Reshaping a minibinder against adenosylcobinamide kinase

The starting design is an 81-residue helical minibinder, modelled against adenosylcobinamide kinase from a Nitrospinota bacterium. Every structure and every verdict on binding here comes from computation, with no experimental measurement behind it.

Target sequence: MKGAKILVTGGVKSGKSDYALERGARVDGEKIFLATAQARDEEMKARIENHRKERPAEWRTLEEPFKVADALNRRKTGVFIIDCLTIWTSNHLEVSDDDVFQSQSLLLAEAVGNFGGTAILVTNEVGLGIIPADAASRKYGRWLGSLNRQIAAVCDEVVLMVAGQPVFIKRGI

Starting design: MKKELSLSELREFREKYKKKEISSEELLKIFRKQGIKDHRAKIFLRLAERDEEIFVRAVQAFLRMKKNPKFKKVYKIIEEF

Structure prediction before any mutation:
């Protein structure tokens, strides 16, 4: 039986990552935490290491700032937490344009949809606040908004976290 | 039913296009025969100018998703991009 695909969204400090770990702990299988933050300097590398050490020991951390789809495609089963699409999109804003990003988002959505195991993806909601004045911030919102819709479309469940409480926007059948 | 373009065929067509052995119009006709609308085909032409792996993977994934009902909503969303 194919594993569940779960998108966990919400605002900053809404409890998204904790919820993702809670859901992942309920599923049997090899546990992979796919971190999208870039290790740009020794301080960031140390923070990534500290966060890894704080996670339950069963989670193996992989650092994948860009190649999330490839990581999923290399495995047939298991439990992935992808934390997060917000940073993944920000990483692409630095090196991609619309054509490249939409191609990469399509590859990611395909990988998530086809993955045989359980995938839990963490993201942020966009567009609930003031529309930014600068073009780069507006592009970021378009990109993440489009990505969130694409991923939600292949997910069984969509969960909105509000002050640590889950609201089930889309439930599996 | 049309056979989906292979990785090697896409690499060959890109190479010929880069070498001017086929024109952009000829490549657009190849995409059109695969059911790719002109707007999308022009995006793929721009990708072909930039990077082989991005081009090949994007075209293949798009064609696979176009054919699979599971990805119907994703296909619609990406066409809005």
């Amino acid at each position: 039986m194919k594993g569940a695909k779960i998108l966990v969204t919400g605002g900053v400090k809404s409890g998204k990552s904790d919820y993702a770990l809670e859901r992942g702990a309920r599923v049997d299988g090899e546990k992979i935490f796919l971190a999208t933050a870039q290790a740009r300097d020794e301080e960031m590398k140390a923070r990534i290491e500290n966060h890894r050490k704080e996670r339950p020991a069963e989670w193996r951390t992989l650092e994948e700032p860009f190649k999330v789809a490839d990581a999923l495609n290399r495995r047939k089963t298991g439990v992935f937490i992808i934390d997060c699409l917000t940073i993944w999109t920000s990483n692409h804003l630095e090196v991609s344009d619309d054509d490249v990003f939409q191609s990469q988002s399509l590859l990611l959505a395909e990988a998530v949809g086809n993955f045989g195991g359980t995938a839990i993806l963490v993201t942020n909601e966009v567009g609930l606040g003031i529309i930014p004045a600068d073009a780069a911030s507006r592009k970021y919102g378009r990109w993440l908004g489009s990505l969130n819709r694409q991923i939600a479309a292949v997910c069984d469940e969509v969960v909105l976290m509000v002050a640590g409480q889950p609201v089930f926007i889309k439930r599996g059948i | 039913m049309k056979k989906e373009l292979s990785l090697s065929e896409l690499r060959e067509f890109r190479e010929k296009y880069k070498k001017k052995e086929i024109s952009s119009e000829e490549l657009l006709k190849i995409f059109r025969k695969q059911g790719i609308k002109d707007h999308r085909a022009k995006i793929f032409l721009r990708l072909a100018e930039r990077d082989e792996e991005i081009f090949v993977r994007a075209v293949q994934a798009f064609l696979r998703m176009k054919k699979n009902p599971k990805f119907k909503k994703v296909y619609k969303i990406i066409e809005e991009f």

The binder meets the target mainly through helices 3, 4 and 5. On helix 3, R46 and R50 form salt bridges with the target's D99 and D97. Helix 4 lays A61, F62 and M65 against the target's L106 and pairs R64 with its E110. The following loop places K70 and F71 at the target's G113, and helix 5 rests on its R149 and Q150. Residue numbers above 81 always belong to the target, and lower ones to the binder unless stated otherwise.

Each step applies several substitutions to the working design, the best so far, and compares the result with it.

The first step, I54V, F71L, E80N and F81M, is predicted to be neutral. L71 keeps the loop's contact with E110 and G113 but no longer reaches N114 or V154. N80 gives up a salt bridge to R149, V54 leaves V100, and M81 trades the broad aromatic contact of F81 for Q102 and Q150. These outlying contacts may be dispensable, or offset by V74 settling onto A153 and V154. The starting design remains the working design.

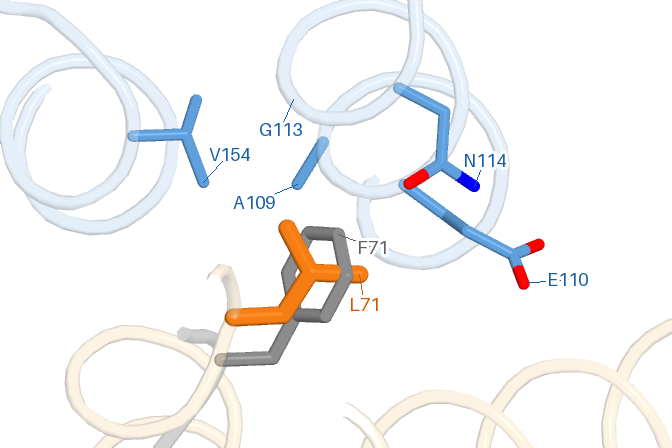
F71L beside target residues E110, G113, N114 and V154, with the old side chain gray, the new one orange and the target's residues blue. In every panel, a dashed line is a polar contact in that particular model; a bond that most other predictions lack is treated as absent in the text.

R50G, R57Q, A58F and E80K together are computed to be strongly unfavorable. The model cannot place this variant with confidence, so any explanation rests on the old contacts. Salt bridges to the target's D97, D70 and R149 all lose their binder partners, and a phenyl ring may not fit where A58 grazes S103 and L106.

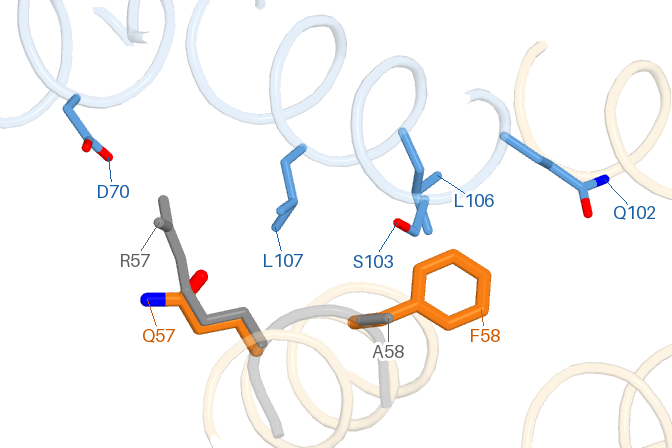
A58F and R57Q near target residues D70, S103, L106 and L107.

With L47N, R57E, A61V and F71L, the design is far less likely to bind, by the model, and has no reliable pose. E57 puts an acid where arginine paired with the target's D70, and V61 adds a branched side chain against L106. F71L appeared in the neutral first step, so the other substitutions are the likelier causes.

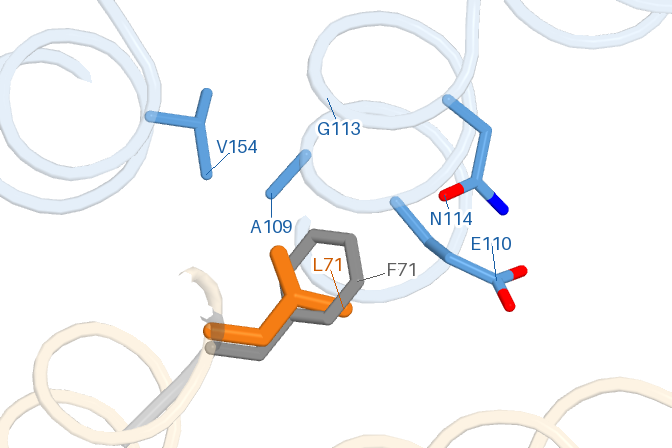
F71L with target residues E110, G113, N114 and V154.

The pair L47V and V74A is predicted to be beneficial. Both shorten a hydrophobic side chain. V47 stays on D99 but leaves V100, while A74 only brushes Q150, A153 and V154, where valine pressed on A109 and Q150. Meanwhile A58 comes to rest on S103, A61 on E110 and R46 on D99, though F81 loses some contacts. Less bulk plausibly lets the helices seat more closely. Both substitutions enter the working design.

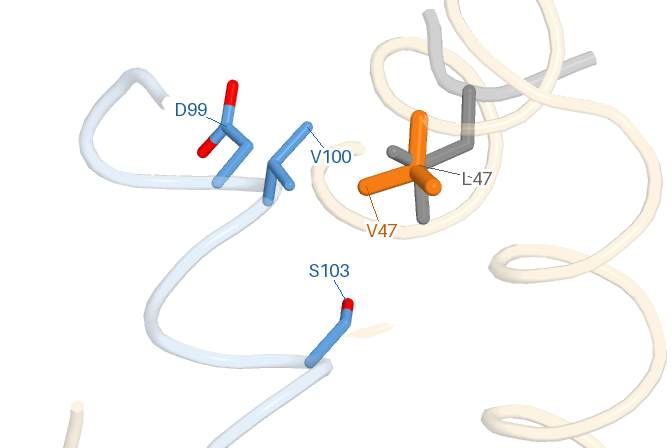
L47V beside target residues D99, V100 and S103.

Combining R40Q, A58K, R64E and M65K gives what is expected to be a much weaker binder, with no dependable placement. Lysines replace a small residue lying on S103 and a methionine lying on L106 and E110, which may bury charge. E64 also turns a salt bridge with E110 into a probable repulsion.

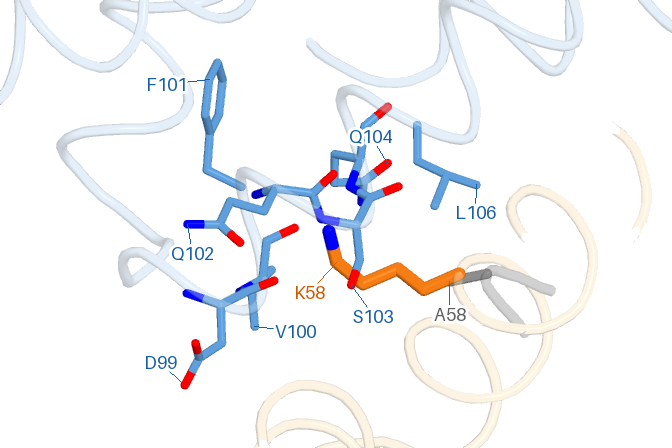
A58K laid onto the earlier design's pose, among target residues Q102, S103, Q104 and L106.

R57Q with F81R is predicted to be neutral, and neither is kept. Q57 loses the salt bridge to the target's D70 but still lies on L107, suggesting that the charge is not essential. R81 leaves S146 and only skims Q102. Helix 4 also sheds some contact with L106 and E110, without an evident net cost.

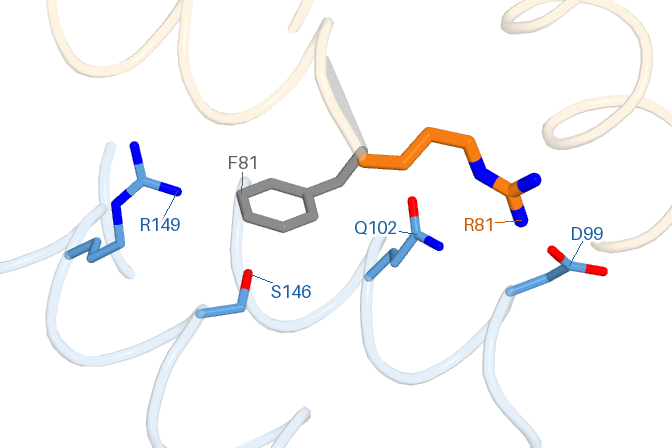
F81R near target residues D99, Q102, S146 and R149.

Next come V47F and I78D, computed to be highly unfavorable. F47 spreads from D99 onto V100 and S103, and D78 hydrogen-bonds to Q102, but A58 comes off S103 and R57 off L107. The larger ring may prop the helices away from the target. Aspartate also sits against hydrophobic L106, where the cost of shedding water could outweigh its new hydrogen bonding.

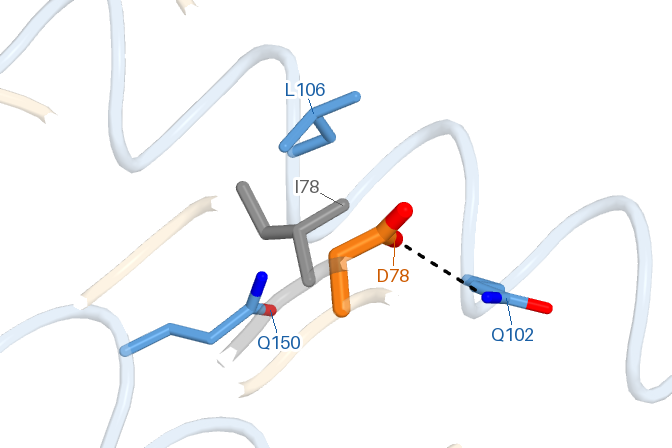
I78D with target residues Q102, L106 and Q150.

A variant carrying I54V, A61L, M65Q and F81A is much less likely to bind, by the model, which finds no convincing pose. Leucine needs more room than A61 did against E110, glutamine makes the contact with L106 more polar, and alanine probably cannot reach S146. I54V was tolerated earlier, but the remaining effects cannot be separated.

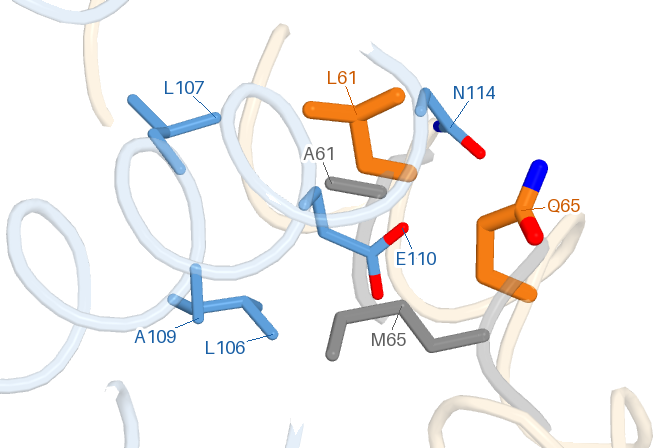
A61L and M65Q near target residues L106, L107, A109 and E110.

V47A and A74K are predicted to be severely deleterious, and the complex becomes too uncertain to read. Alanine may be too short to preserve the contact of V47 with D99. Lysine brings length and charge to a spot bordered by Q150, A153 and V154, which offer no acidic partner.

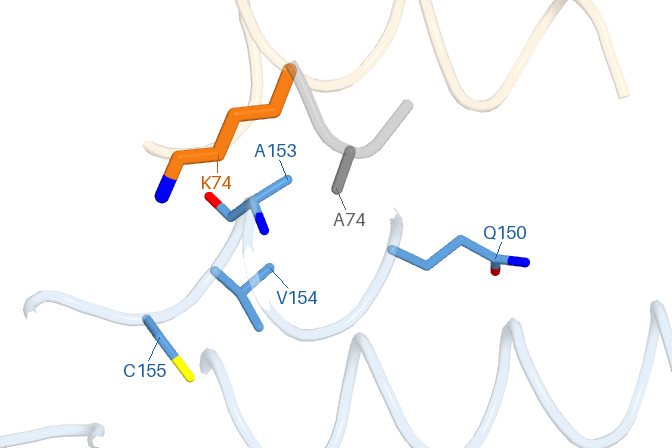
A74K laid onto the earlier design's pose, beside target residues Q150, A153 and V154.

Introducing R64F and M65Y is computed to be very unfavorable. F64 lies on E110 and N114, and Y65 retains methionine's contacts while hydrogen-bonding to the backbone of L106 and E110. However, the salt bridge to E110 disappears and F71 loses N114. Covering a carboxylate with aromatic rings while removing its charged partner is a plausible reason.

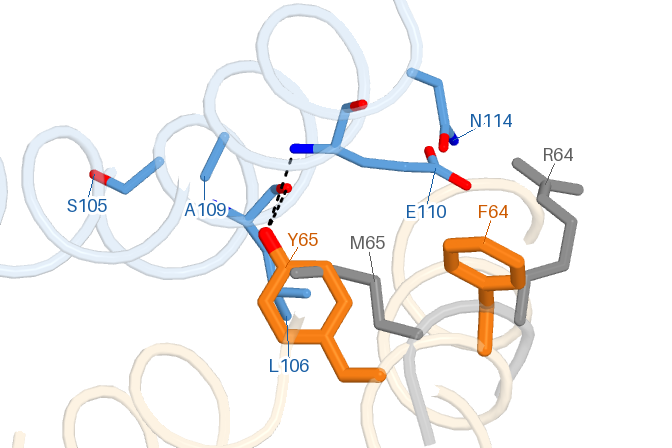
R64F and M65Y against target residues L106, A109, E110 and N114.

After R40Y, A58N, A74L and I77T, the design is expected to be a far weaker binder. Locally each residue finds a partner: Y40 hydrogen-bonds to Q102, N58 extends to L107, L74 meets A109, Q150 and V154, and T77 stays on R149. Yet A61 parts from E110 and I78 from L106. Enlarging the two alanines may wedge the surfaces apart, so added local contact need not mean a better fit.

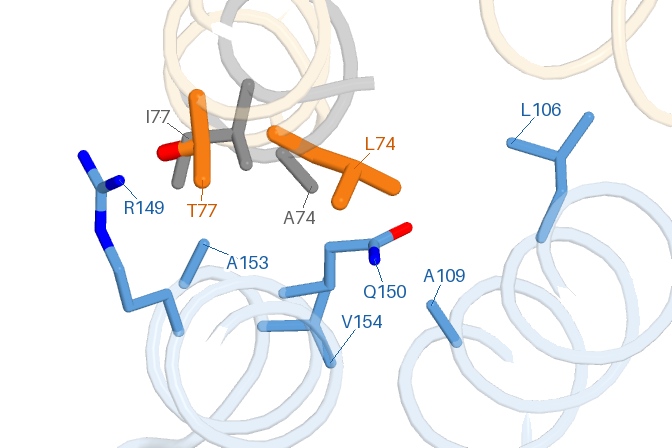
A74L and I77T among target residues A109, R149, Q150 and V154.

The set R50K, R57Q, I77L and F81M is computed to be favorable. Where arginine paired with D97 alone, K50 forms salt bridges with both D97 and D99 and rests against V100. Q57 and L77 preserve the contacts with L107 and R149, and flexible M81 adds Q150 to S146, although M65 slips off L106. Lysine's fit to the acidic patch is an appealing explanation, but no variant isolates it. All four substitutions join the working design.

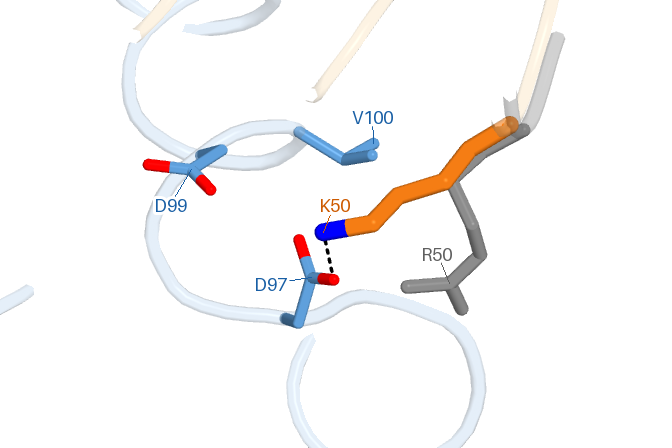
R50K with target residues D97, D99 and V100.

I54S plus I78V is predicted to be strongly deleterious. S54 replaces packing on Q104 with a hydrogen bond, and V78 keeps L106 but falls short of Q150. M65 regains L106, which evidently does not compensate. Both isoleucines may supply useful nonpolar surface, to the target or within the binder's own fold.

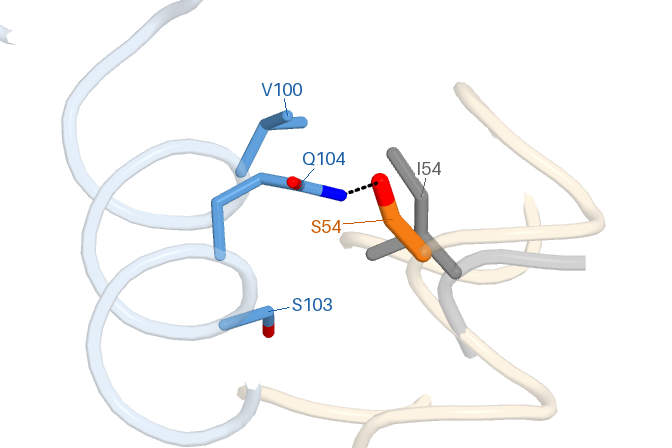
I54S beside target residues V100, S103 and Q104.

By the model, K50L, A58Y, A61V and L77Y make binding far less likely, leaving no trustworthy pose. Leucine cannot pair with D97 or D99 as lysine does. Both helix 4 alanines also grow, probably crowding S103, L106 and E110, while the effect of tyrosine near R149 is unknown.

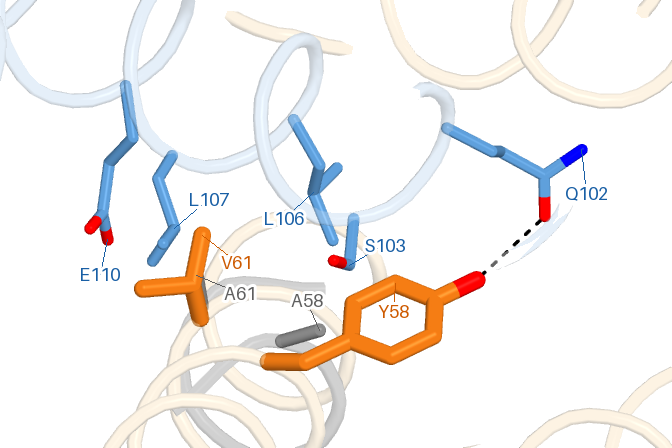
A58Y and A61V near target residues S103, L106, L107 and E110.

The conservative pair R46K and F71Y is computed to be unfavorable. K46 still touches D99 but loses the salt bridge. Y71 keeps most of phenylalanine's packing and hydrogen-bonds to N114 and the backbone of E110. The lost charge pair may matter more than those bonds, or the hydroxyl may be costly to bury. Lysine and arginine need not be interchangeable, even facing the same acid.

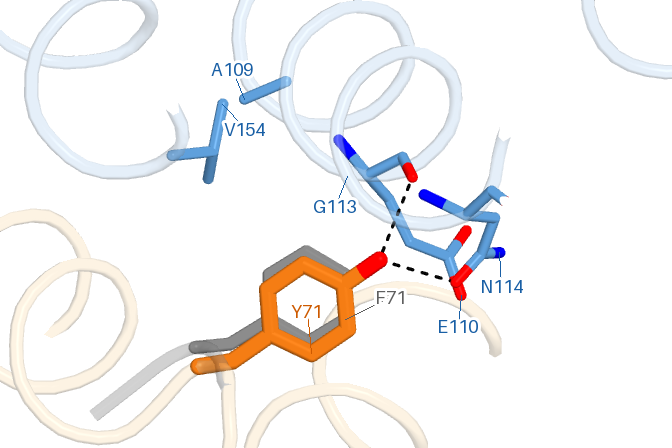
F71Y with target residues E110, G113, N114 and V154.

I54F and K70N yield what is expected to be a much weaker binder. F54 spreads from Q104 across V100, S103 and L107, while neighboring K50 loses its salt bridge to D99 and R40 its hydrogen bond to Q102. N70 drops the hydrogen bond to the backbone of G113. The ring may displace helix 3 just as the loop loses an anchor.

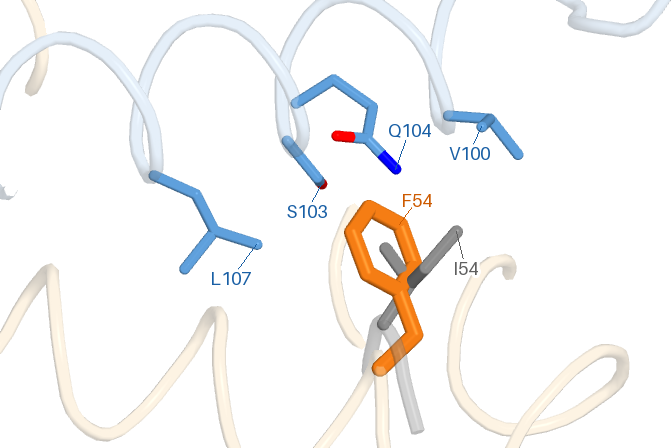
I54F among target residues V100, S103, Q104 and L107.

Making R64E and I78Q is predicted to be deleterious. E64 now sets a negative charge beside E110 in place of a salt bridge. Q78 remains on L106 and hydrogen-bonds to Q102 and Q150, but these bonds apparently fail to offset the repulsion, the loss of isoleucine's hydrophobic surface, or both.

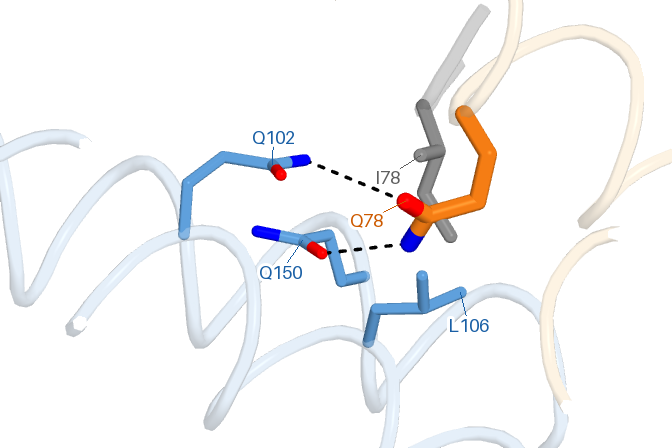
I78Q beside target residues Q102, L106 and Q150.

F44V, Q57F, A58Y and A61L are computed to be highly unfavorable, with no well-defined complex. Valine shortens a side chain that lay on L106, while three bulky residues arrive on the helix 4 face that meets S103, L106, L107 and E110. Crowding is again the likely problem.

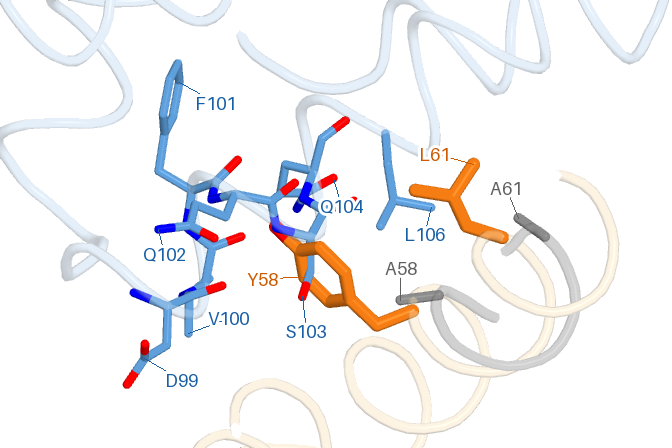
A58Y and A61L laid onto the earlier design's pose, near target residues Q102, S103, Q104 and L106.

The best design overall carries L47V, R50K, R57Q, V74A, I77L and F81M. It is expected to be a stronger binder than the start, and its interface is modelled with confidence.

Final design: MKKELSLSELREFREKYKKKEISSEELLKIFRKQGIKDHRAKIFLRVAEKDEEIFVQAVQAFLRMKKNPKFKKAYKLIEEM

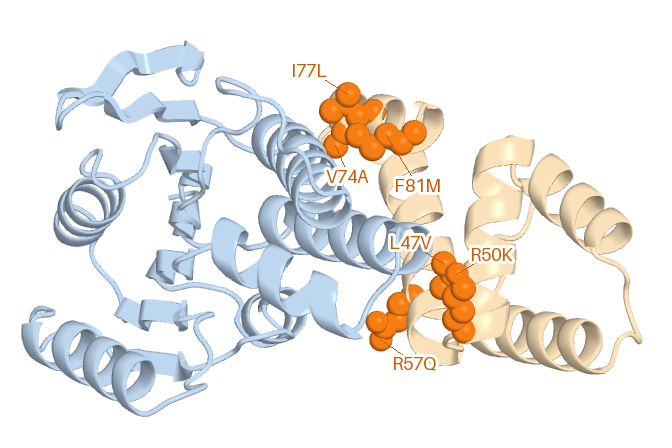
The whole final complex, with the target pale blue, the binder pale orange and side chains that differ from the start as orange spheres.

The predictions favor a binder that lies close along the target helix bearing S103, L106 and E110, with positive charges at either end. R46 and K50 serve the acidic D97 and D99, R64 pairs with E110, and K70 reaches the backbone of G113. Between and around them, F44 and I78 cover L106, I54 lies on Q104, M65 on E110, and F71 spans E110 to V154. Medium hydrophobic residues suit positions 47, 77 and 81, and position 57 can manage with uncharged glutamine on L107.

Small side chains are favored at 58, 61 and 74. Every variant that enlarges one of these alanines is predicted to bind far more weakly, though each also carries other substitutions. The predictions likewise argue against aromatic bulk at 47 and 54, polar residues at 78, and removing the positive charges that face the target's acids. On this surface, extra contacts and hydrogen bonds appear to count for less than close seating and matched charge.